The target is a GNAT family N-acetyltransferase from Latilactobacillus, possibly a single domain of it: MFIETANLTDIGALTTLYQALTTEMHAFQPTNYQEKSSPDFFTWKMMVEDKRQTVYITRNQDQITSFCHVTTAQTSPSNLFISHQFAYVTALYVHPDYRRQGLATVLLVQARTWQSKKQLAFLELTVLGNNQSALQLYQKLGFVTQNQTLRQI

The starting binder is an antibody Fv: VH: EVQLLESGGGLVQPGGSLRLSCAASGFTFSKYFMSWVRQAPGKGLEWVSSISRSGDLTYYADSVKGRFTISRDNSKNTLYLQMNSLRAEDTAVYYCARLVPDSGTVYYYMDVWGQGTTVTVSS VL: QAVLTQPASLSASPGASASLTCTLRSGINVGDSYIYWYQQKPGSPPQYLLRYKSDSNKQQGSGVPSRFSGSKDASANAGILLISGLQSEDEADYYCMIWDDQRIVFGGGTKLTVL

Here is the predicted structure of the unmutated complex.
Amino acid sequence: MFIETANLTDIGALTTLYQALTTEMHAFQPTNYQEKSSPDFFTWKMMVEDKRQTVYITRNQDQITSFCHVTTAQTSPSNLFISHQFAYVTALYVHPDYRRQGLATVLLVQARTWQSKKQLAFLELTVLGNNQSALQLYQKLGFVTQNQTLRQI
Amino acid sequence: EVQLLESGGGLVQPGGSLRLSCAASGFTFSKYFMSWVRQAPGKGLEWVSSISRSGDLTYYADSVKGRFTISRDNSKNTLYLQMNSLRAEDTAVYYCARLVPDSGTVYYYMDVWGQGTTVTVSS
Amino acid sequence: QAVLTQPASLSASPGASASLTCTLRSGINVGDSYIYWYQQKPGSPPQYLLRYKSDSNKQQGSGVPSRFSGSKDASANAGILLISGLQSEDEADYYCMIWDDQRIVFGGGTKLTVL
């Protein structure tokens, strides 16, 4: 399958998919995520147009079937850390009807290409602790756990 | 009346360069992925390269990656293939093809092809 | 190992049927594959014929006669183009095509001769 870079005319369809993503994240962690939430238009415009970030999509005619938002991030300025500029995947979603066709893999490979093209140190993401399916996919793609956040109940 | 017309083929020496063009008419060019497919004399079809509707993303066969560059100018309804470091095995008829979505899938097929332009790489 | 293997030639009589095979290499399951077929007559560019995934998931190219159809042989890991009621104009080269990740892959082609 081929991927595209999103443009402003895609924002309506992207909003619908993002709302589906946040609804799923809410189902995993109801205390942390709002359901049916999405960036506003100005935030989408920045995600699509700002050269320090991009949105990759797959499409079937007018239907967006998956998306991935990747942005430039900076290591905390504390003198405890080696300073890096790196690529960070903030959102990745595949429409349920198009799952298990390798769409998440091709979007993540493209994010890795974007990271290399921007000369960024590495590609990083966060996975929800109880989302074992996503964790297995990322491990298969060569992601290695860097840290874990633990909350006392 | 959807038409694709290739041009820019010719005789070139090994290591040389050549730029192919494909003029599109009868459809909204900017709404379609486009491809180059080649066919060596007496041989089968070989996919060479494809490009997204905006031109922002490009895809290449391993045999041409790093040597060929696909591009498009949507204001001129024209697809291009810049071929550098040409080799004898690049000798072929080069077709321009329009990709259309296969409904209900994530894939495409080539519904309209040009007549082809001949590239000969020979000393 | 080639991704797609097609026999180089096949002959059949007018009015008969021809089955053109497209064998996928080990590691690619034909059951999961969307198999596209193209026809090419001498001196002409290829033309799209049809795509077959399953009997409930297939697509015929515009203007392509219904005597052209797709199927699969799972035991041979092969896609099949069936041409029934063969006519002299069906004499052509036939190519199968699949998507392999972000690559388009053609078979080597089969020359069909109608005797």

The site combines the target's N-terminal stretch, M1 to T5, with the strand and loop from Y56 to T65 and the loop and helix from Y98 to Q110. At the start, side chains from both antibody chains surround F2, while CDR-H3 reaches M1, N60 and Q61.

Binder residues carry H: or L: for the heavy or light chain, and target residues have no prefix. Numbering is sequential along each chain. All structures and binding outcomes here are predictions, with no affinity measurements behind them.

## Candidate 1

H:R53Q in CDR-H2, with H:S103L and H:V106W in CDR-H3, sharply reduces predicted binding. In the parent sequence, H:R53 forms a salt bridge with E4, H:S103 hydrogen-bonds to Q61, and H:V106 rests against M1, Y98 and L103. The candidate has no reliable pose, so lost polar bonds and tryptophan's bulk are only possible causes.

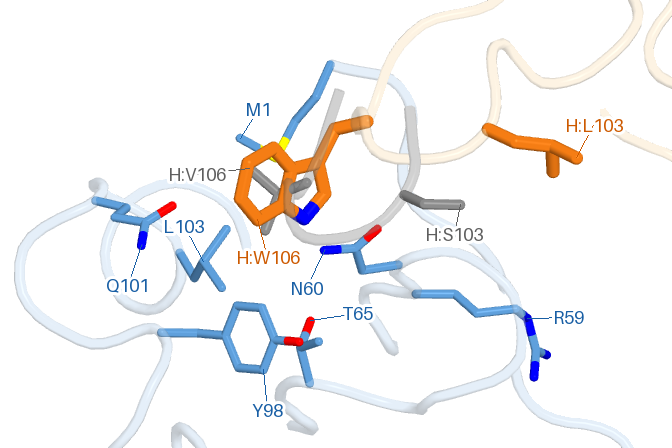
H:V106W and H:S103L near M1, N60 and Y98, with old side chains gray, new ones orange and target residues blue. Each close-up shows one of several predicted models, with close polar atoms joined by dashes; the text goes by what most predictions agree on, which may be fewer bonds.

## Candidate 2

With H:T105S and H:V106I in CDR-H3 and L:Q102I in CDR-L3, computed binding goes far down. Beforehand, the H:T105 backbone bonds to N60 and L:Q102 touches the target's V106. The heavy-chain mutations look conservative, but no dependable complex emerges to show which of the three does the harm.

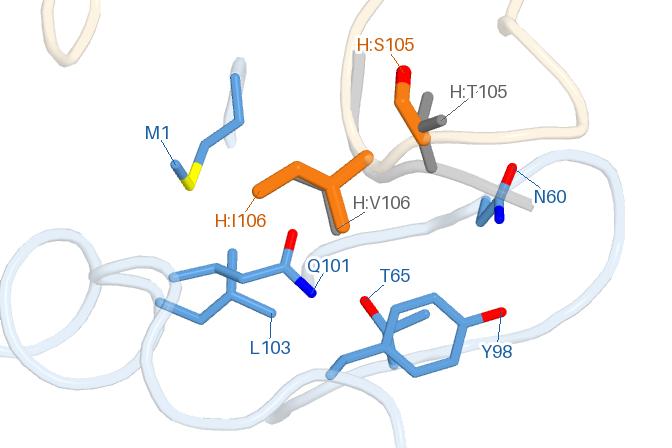
H:V106I and H:T105S near M1, N60 and Y98.

## Candidate 3

Combining H:L57V and H:Y59P in CDR-H2 with L:N29S in CDR-L1 improves predicted binding, and all three enter the parent sequence. Valine keeps leucine's contacts with I3, E4 and Y56. Proline gives up tyrosine's contact with F2 and its hydrogen bond to the I3 backbone, while L:29 makes no lasting contact in either form.

Nearby, H:D56 gains a hydrogen bond to T5, H:S52 meets E4 and H:Y108 meets F2, although H:R53 stops packing against R59 and L:I104 leaves F2. CDR-H2 may be settling into a better fit, but no single mutation can take the credit.

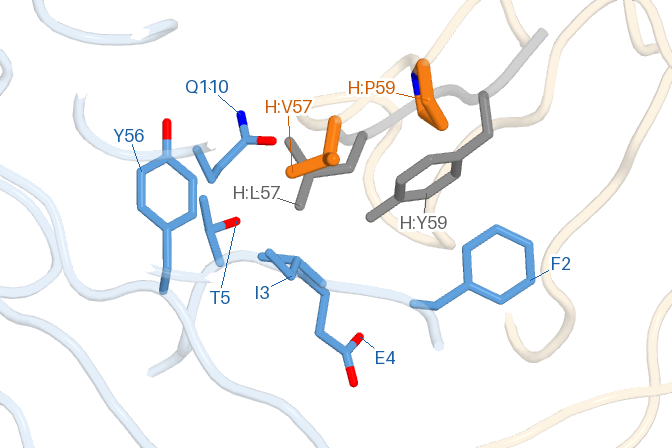
H:L57V and H:Y59P near F2, I3, E4 and Y56.

## Candidate 4

H:S35G in CDR-H1 leaves predicted binding essentially unchanged and is not kept. Neither residue steadily touches the target. Hydrogen bonds appear from H:S54 to T5 and from the H:T105 backbone to N60, while H:P101 loses Q61, with little net effect.

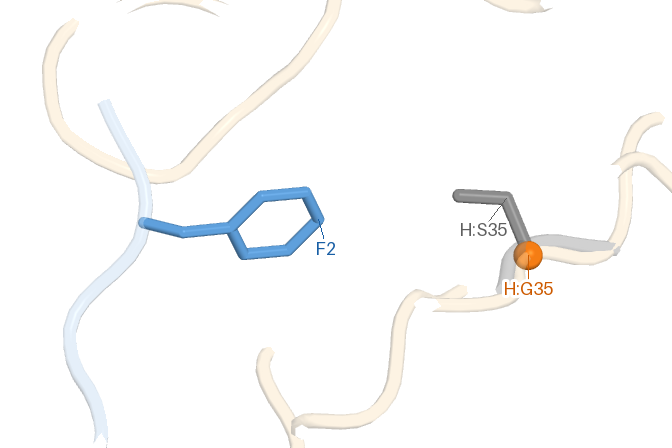
H:S35G, shown with F2.

## Candidate 5

H:F33E in CDR-H1 gives much lower predicted affinity. The original ring lies against F2 and E4, and the mutant cannot be placed with confidence. Glutamate probably both removes aromatic packing and brings a negative charge close to E4.

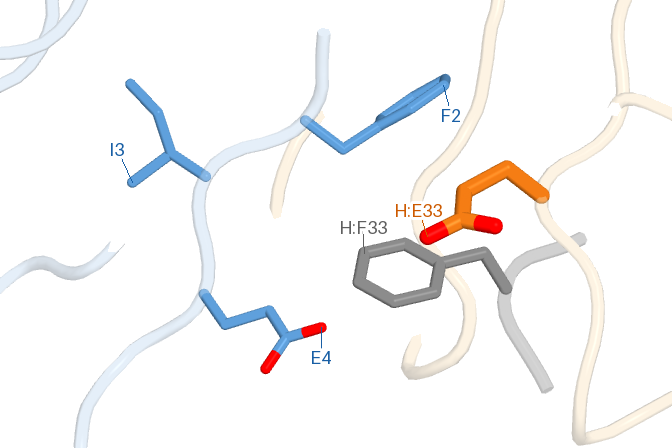
H:F33E beside F2, I3 and E4.

## Candidate 6

H:F33Y, together with H:Y107F in CDR-H3 and L:Q102N, greatly reduces predicted binding. In the parent sequence, H:Y107 contacts M1, and L:Q102 lies against I3 and V106 while hydrogen-bonding to Q110. The added hydroxyl at H:33 may fit poorly, or asparagine may fall short of Q110. No trustworthy pose is available to separate these ideas.

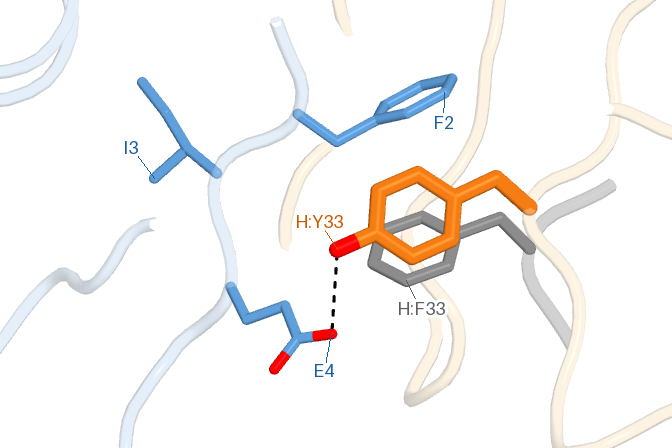
H:F33Y beside F2, I3 and E4.

## Candidate 7

After H:D56G in CDR-H2, computed binding goes down. Glycine loses aspartate's hydrogen bond to T5 and may also loosen the loop. H:P101 loses Q61 too, and a new contact between H:V57 and Q110 apparently does not compensate.

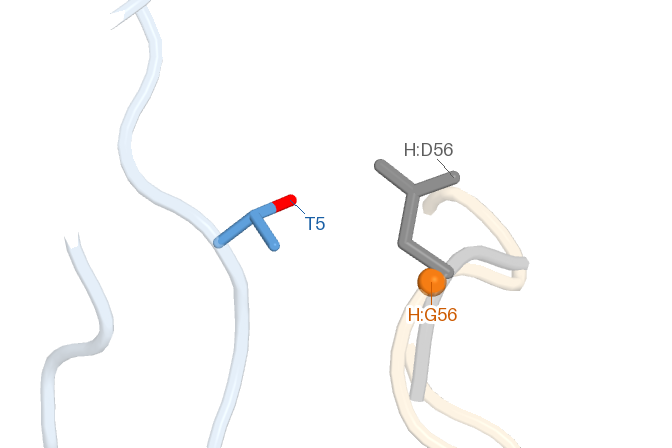
H:D56G, shown with T5.

## Candidate 8

With H:F33W alone, predicted affinity is far lower, and no convincing bound structure results. Tryptophan retains aromatic character, so the space against F2 and E4 seems to need phenylalanine's size and shape as well.

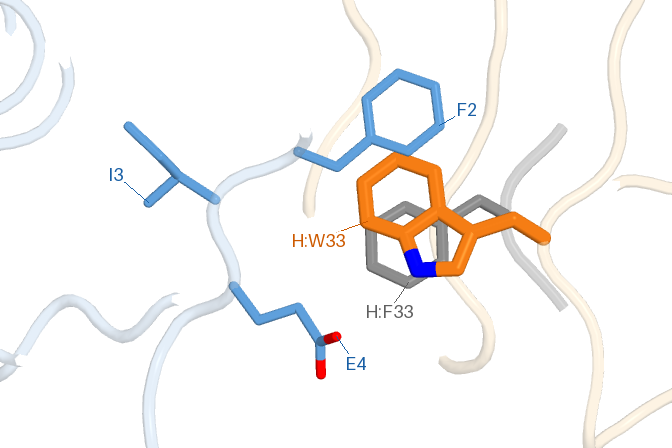
H:F33W beside F2, I3 and E4.

## Candidate 9

H:Y108L in CDR-H3 improves predicted binding and is carried forward. Leucine still touches F2, which gains H:S52, H:V57 and H:P59 as neighbours while losing H:L99. H:P101 also eases away from Q61. The smaller hydrophobic side chain may let F2 sit closer to CDR-H2.

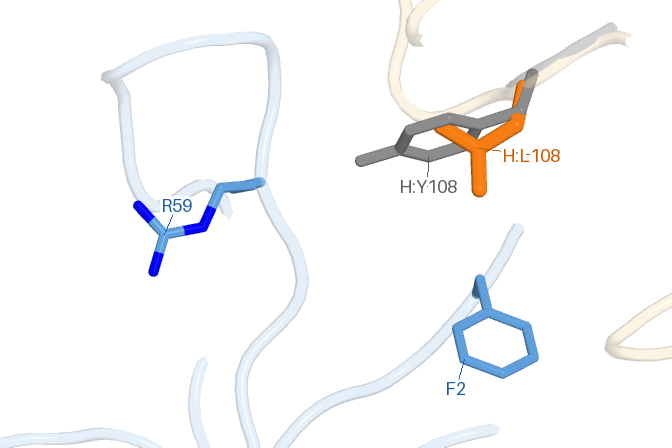
H:Y108L near F2 and R59.

## Candidate 10

H:S52I in CDR-H2, plus H:P101N and H:T105A in CDR-H3, sends computed binding steeply down. In the parent sequence, H:S52 sits against F2 and E4, H:P101 only grazes Q61, and H:T105 bonds to N60 through its backbone. Crowding by isoleucine is plausible, but the mutations are confounded and the pose is uncertain.

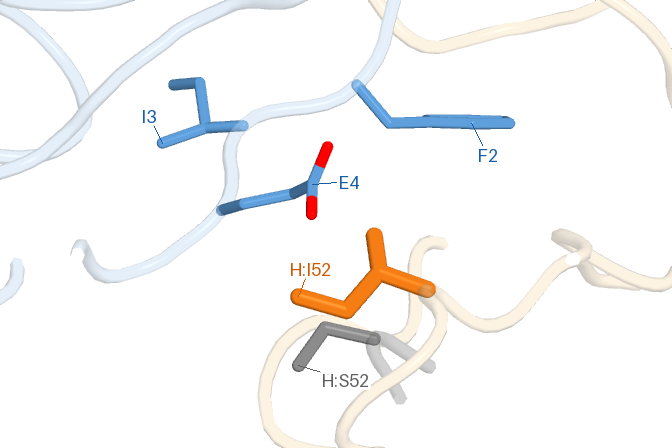
H:S52I beside F2, I3 and E4.

## Candidate 11

H:V57I lowers predicted affinity. Isoleucine keeps I3, E4 and Y56 but loses valine's contacts with F2 and Q110. Packing of H:L108 against F2 and of H:S103 against Q61 also disappears. One extra carbon seems enough to disturb the fit, consistent with valine's earlier replacement of leucine.

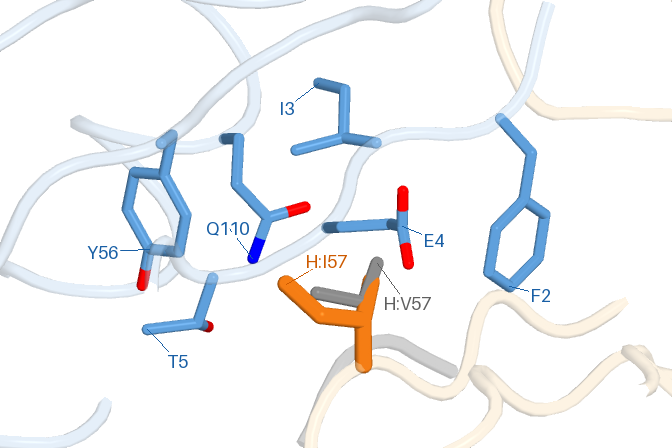
H:V57I near F2, I3, E4, Y56 and Q110.

## Candidate 12

When CDR-H3 takes H:S103G, H:T105S and H:V106P, predicted binding is severely reduced. The replaced residues contact Q61, N60 and the patch of M1, T65, Y98 and L103, respectively. Glycine removes a hydrogen-bonding hydroxyl and proline restricts the backbone, so the loop may change shape, though no reliable pose confirms this.

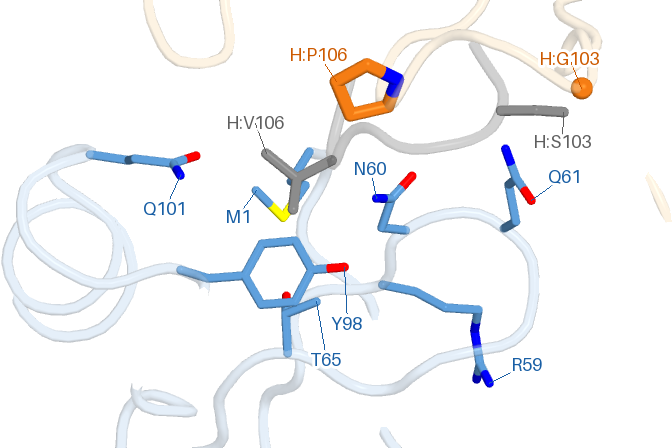
H:V106P and H:S103G near M1, Q61, T65 and Y98.

## Candidate 13

H:T105Q reduces predicted binding. The backbone hydrogen bond to N60 survives, so the direct contact does not explain the result. Packing is lost between H:V57 and F2 and between H:S103 and Q61, suggesting that branched threonine helps position the loop.

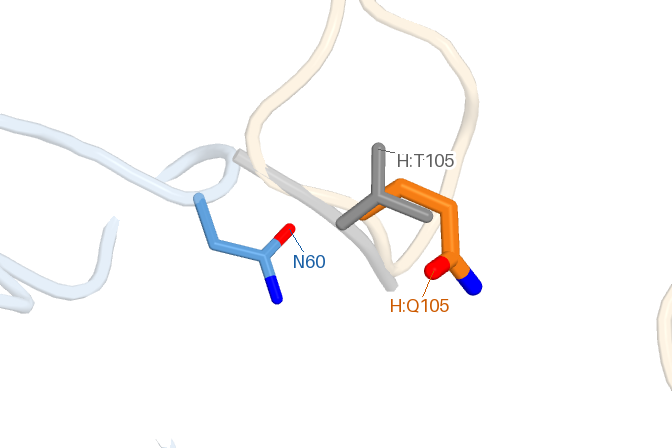
H:T105Q, shown with N60.

## Candidate 14

For H:S50E in CDR-H2, H:S103Y in CDR-H3 and L:D101P in CDR-L3, predicted affinity is much lower. Proline preserves the backbone bond to M1 and the contact with V106. Tyrosine touches Q61 but lacks serine's hydrogen bond to it. Where H:S50 rests against F2, glutamate only brushes M1 and F2, and H:S52, H:V57 and H:P59 all lose F2. A charge beside that hydrophobic ring is a reasonable suspect, though it is not tested alone.

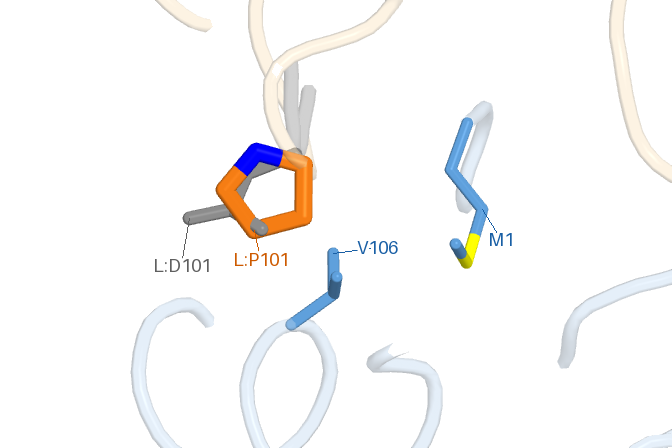
L:D101P near the target's M1 and V106.

## Candidate 15

With H:I51T in CDR-H2, predicted binding is about the same, and the parent sequence stands. Both side chains only skim F2, which may explain why the added polarity matters little.

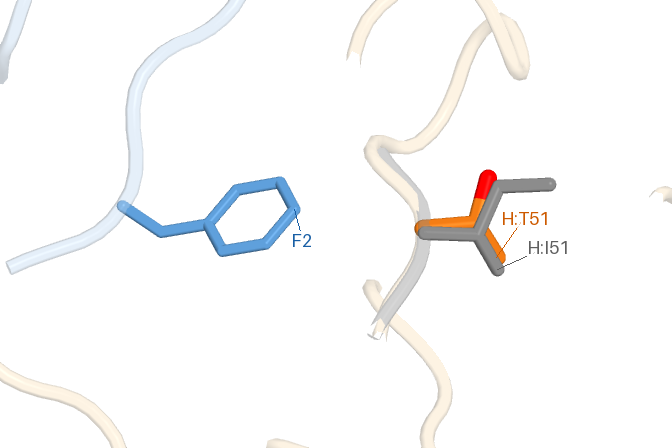
H:I51T, shown with F2.

## Candidate 16

With H:V106H, computed binding goes up, and the mutation is kept. Histidine retains M1, T65, Y98 and L103, reaches R59 and N60, and hydrogen-bonds to T65. Its backbone also bonds to that of F2. Elsewhere H:F33 gains I3, while H:S50, H:S52 and H:V57 lose F2. A compact ring with polar nitrogens appears to suit this partly hydrophobic, partly polar patch.

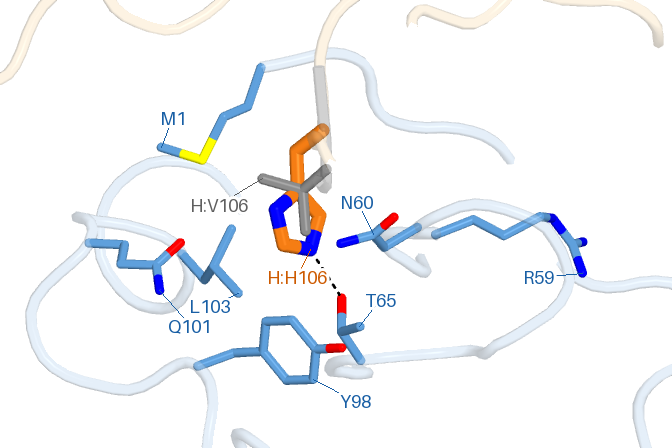
H:V106H near M1, R59, N60, T65, Y98 and L103.

## What the predictions favor

The best design carries H:L57V, H:Y59P, H:V106H, H:Y108L and L:N29S, and its predicted affinity is far higher than at the start: VH: EVQLLESGGGLVQPGGSLRLSCAASGFTFSKYFMSWVRQAPGKGLEWVSSISRSGDVTPYADSVKGRFTISRDNSKNTLYLQMNSLRAEDTAVYYCARLVPDSGTHYLYMDVWGQGTTVTVSS VL: QAVLTQPASLSASPGASASLTCTLRSGISVGDSYIYWYQQKPGSPPQYLLRYKSDSNKQQGSGVPSRFSGSKDASANAGILLISGLQSEDEADYYCMIWDDQRIVFGGGTKLTVL

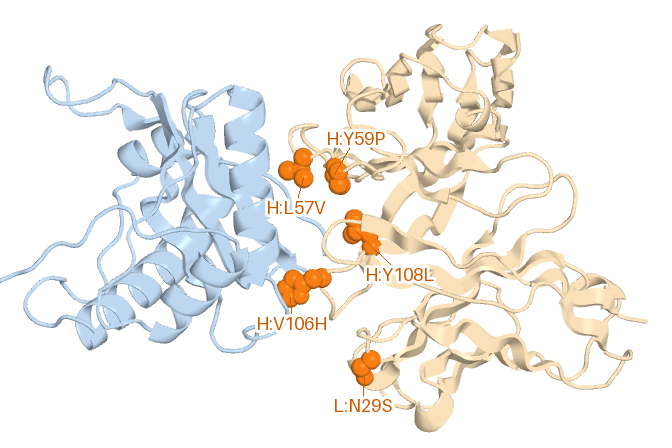
The final complex, with the target pale blue, the binder pale orange and side chains that differ from the start as orange spheres.

The predictions favor a close hydrophobic fit around the target's N-terminus: phenylalanine at H:33, leucine at H:108 and a small valine at H:57. H:Y107 and L:W99 supply aromatic packing against M1, and the L:D101 backbone bonds to it. At H:106, they favor histidine, which both packs and hydrogen-bonds.

Around this core, they support keeping H:D56 for its bond to T5 and threonine at H:105 beside N60. The best design also retains H:R53 with E4, H:S103 with Q61 and L:Q102 with Q110, although none of these is tested alone.

The clearest things to avoid are a negative charge or a larger ring at H:33, extra bulk at H:57, glycine at H:56 and glutamine at H:105. Charge or bulk at H:50 and H:52, and tryptophan, isoleucine or proline at H:106, also look risky, but that evidence comes only from combined mutations.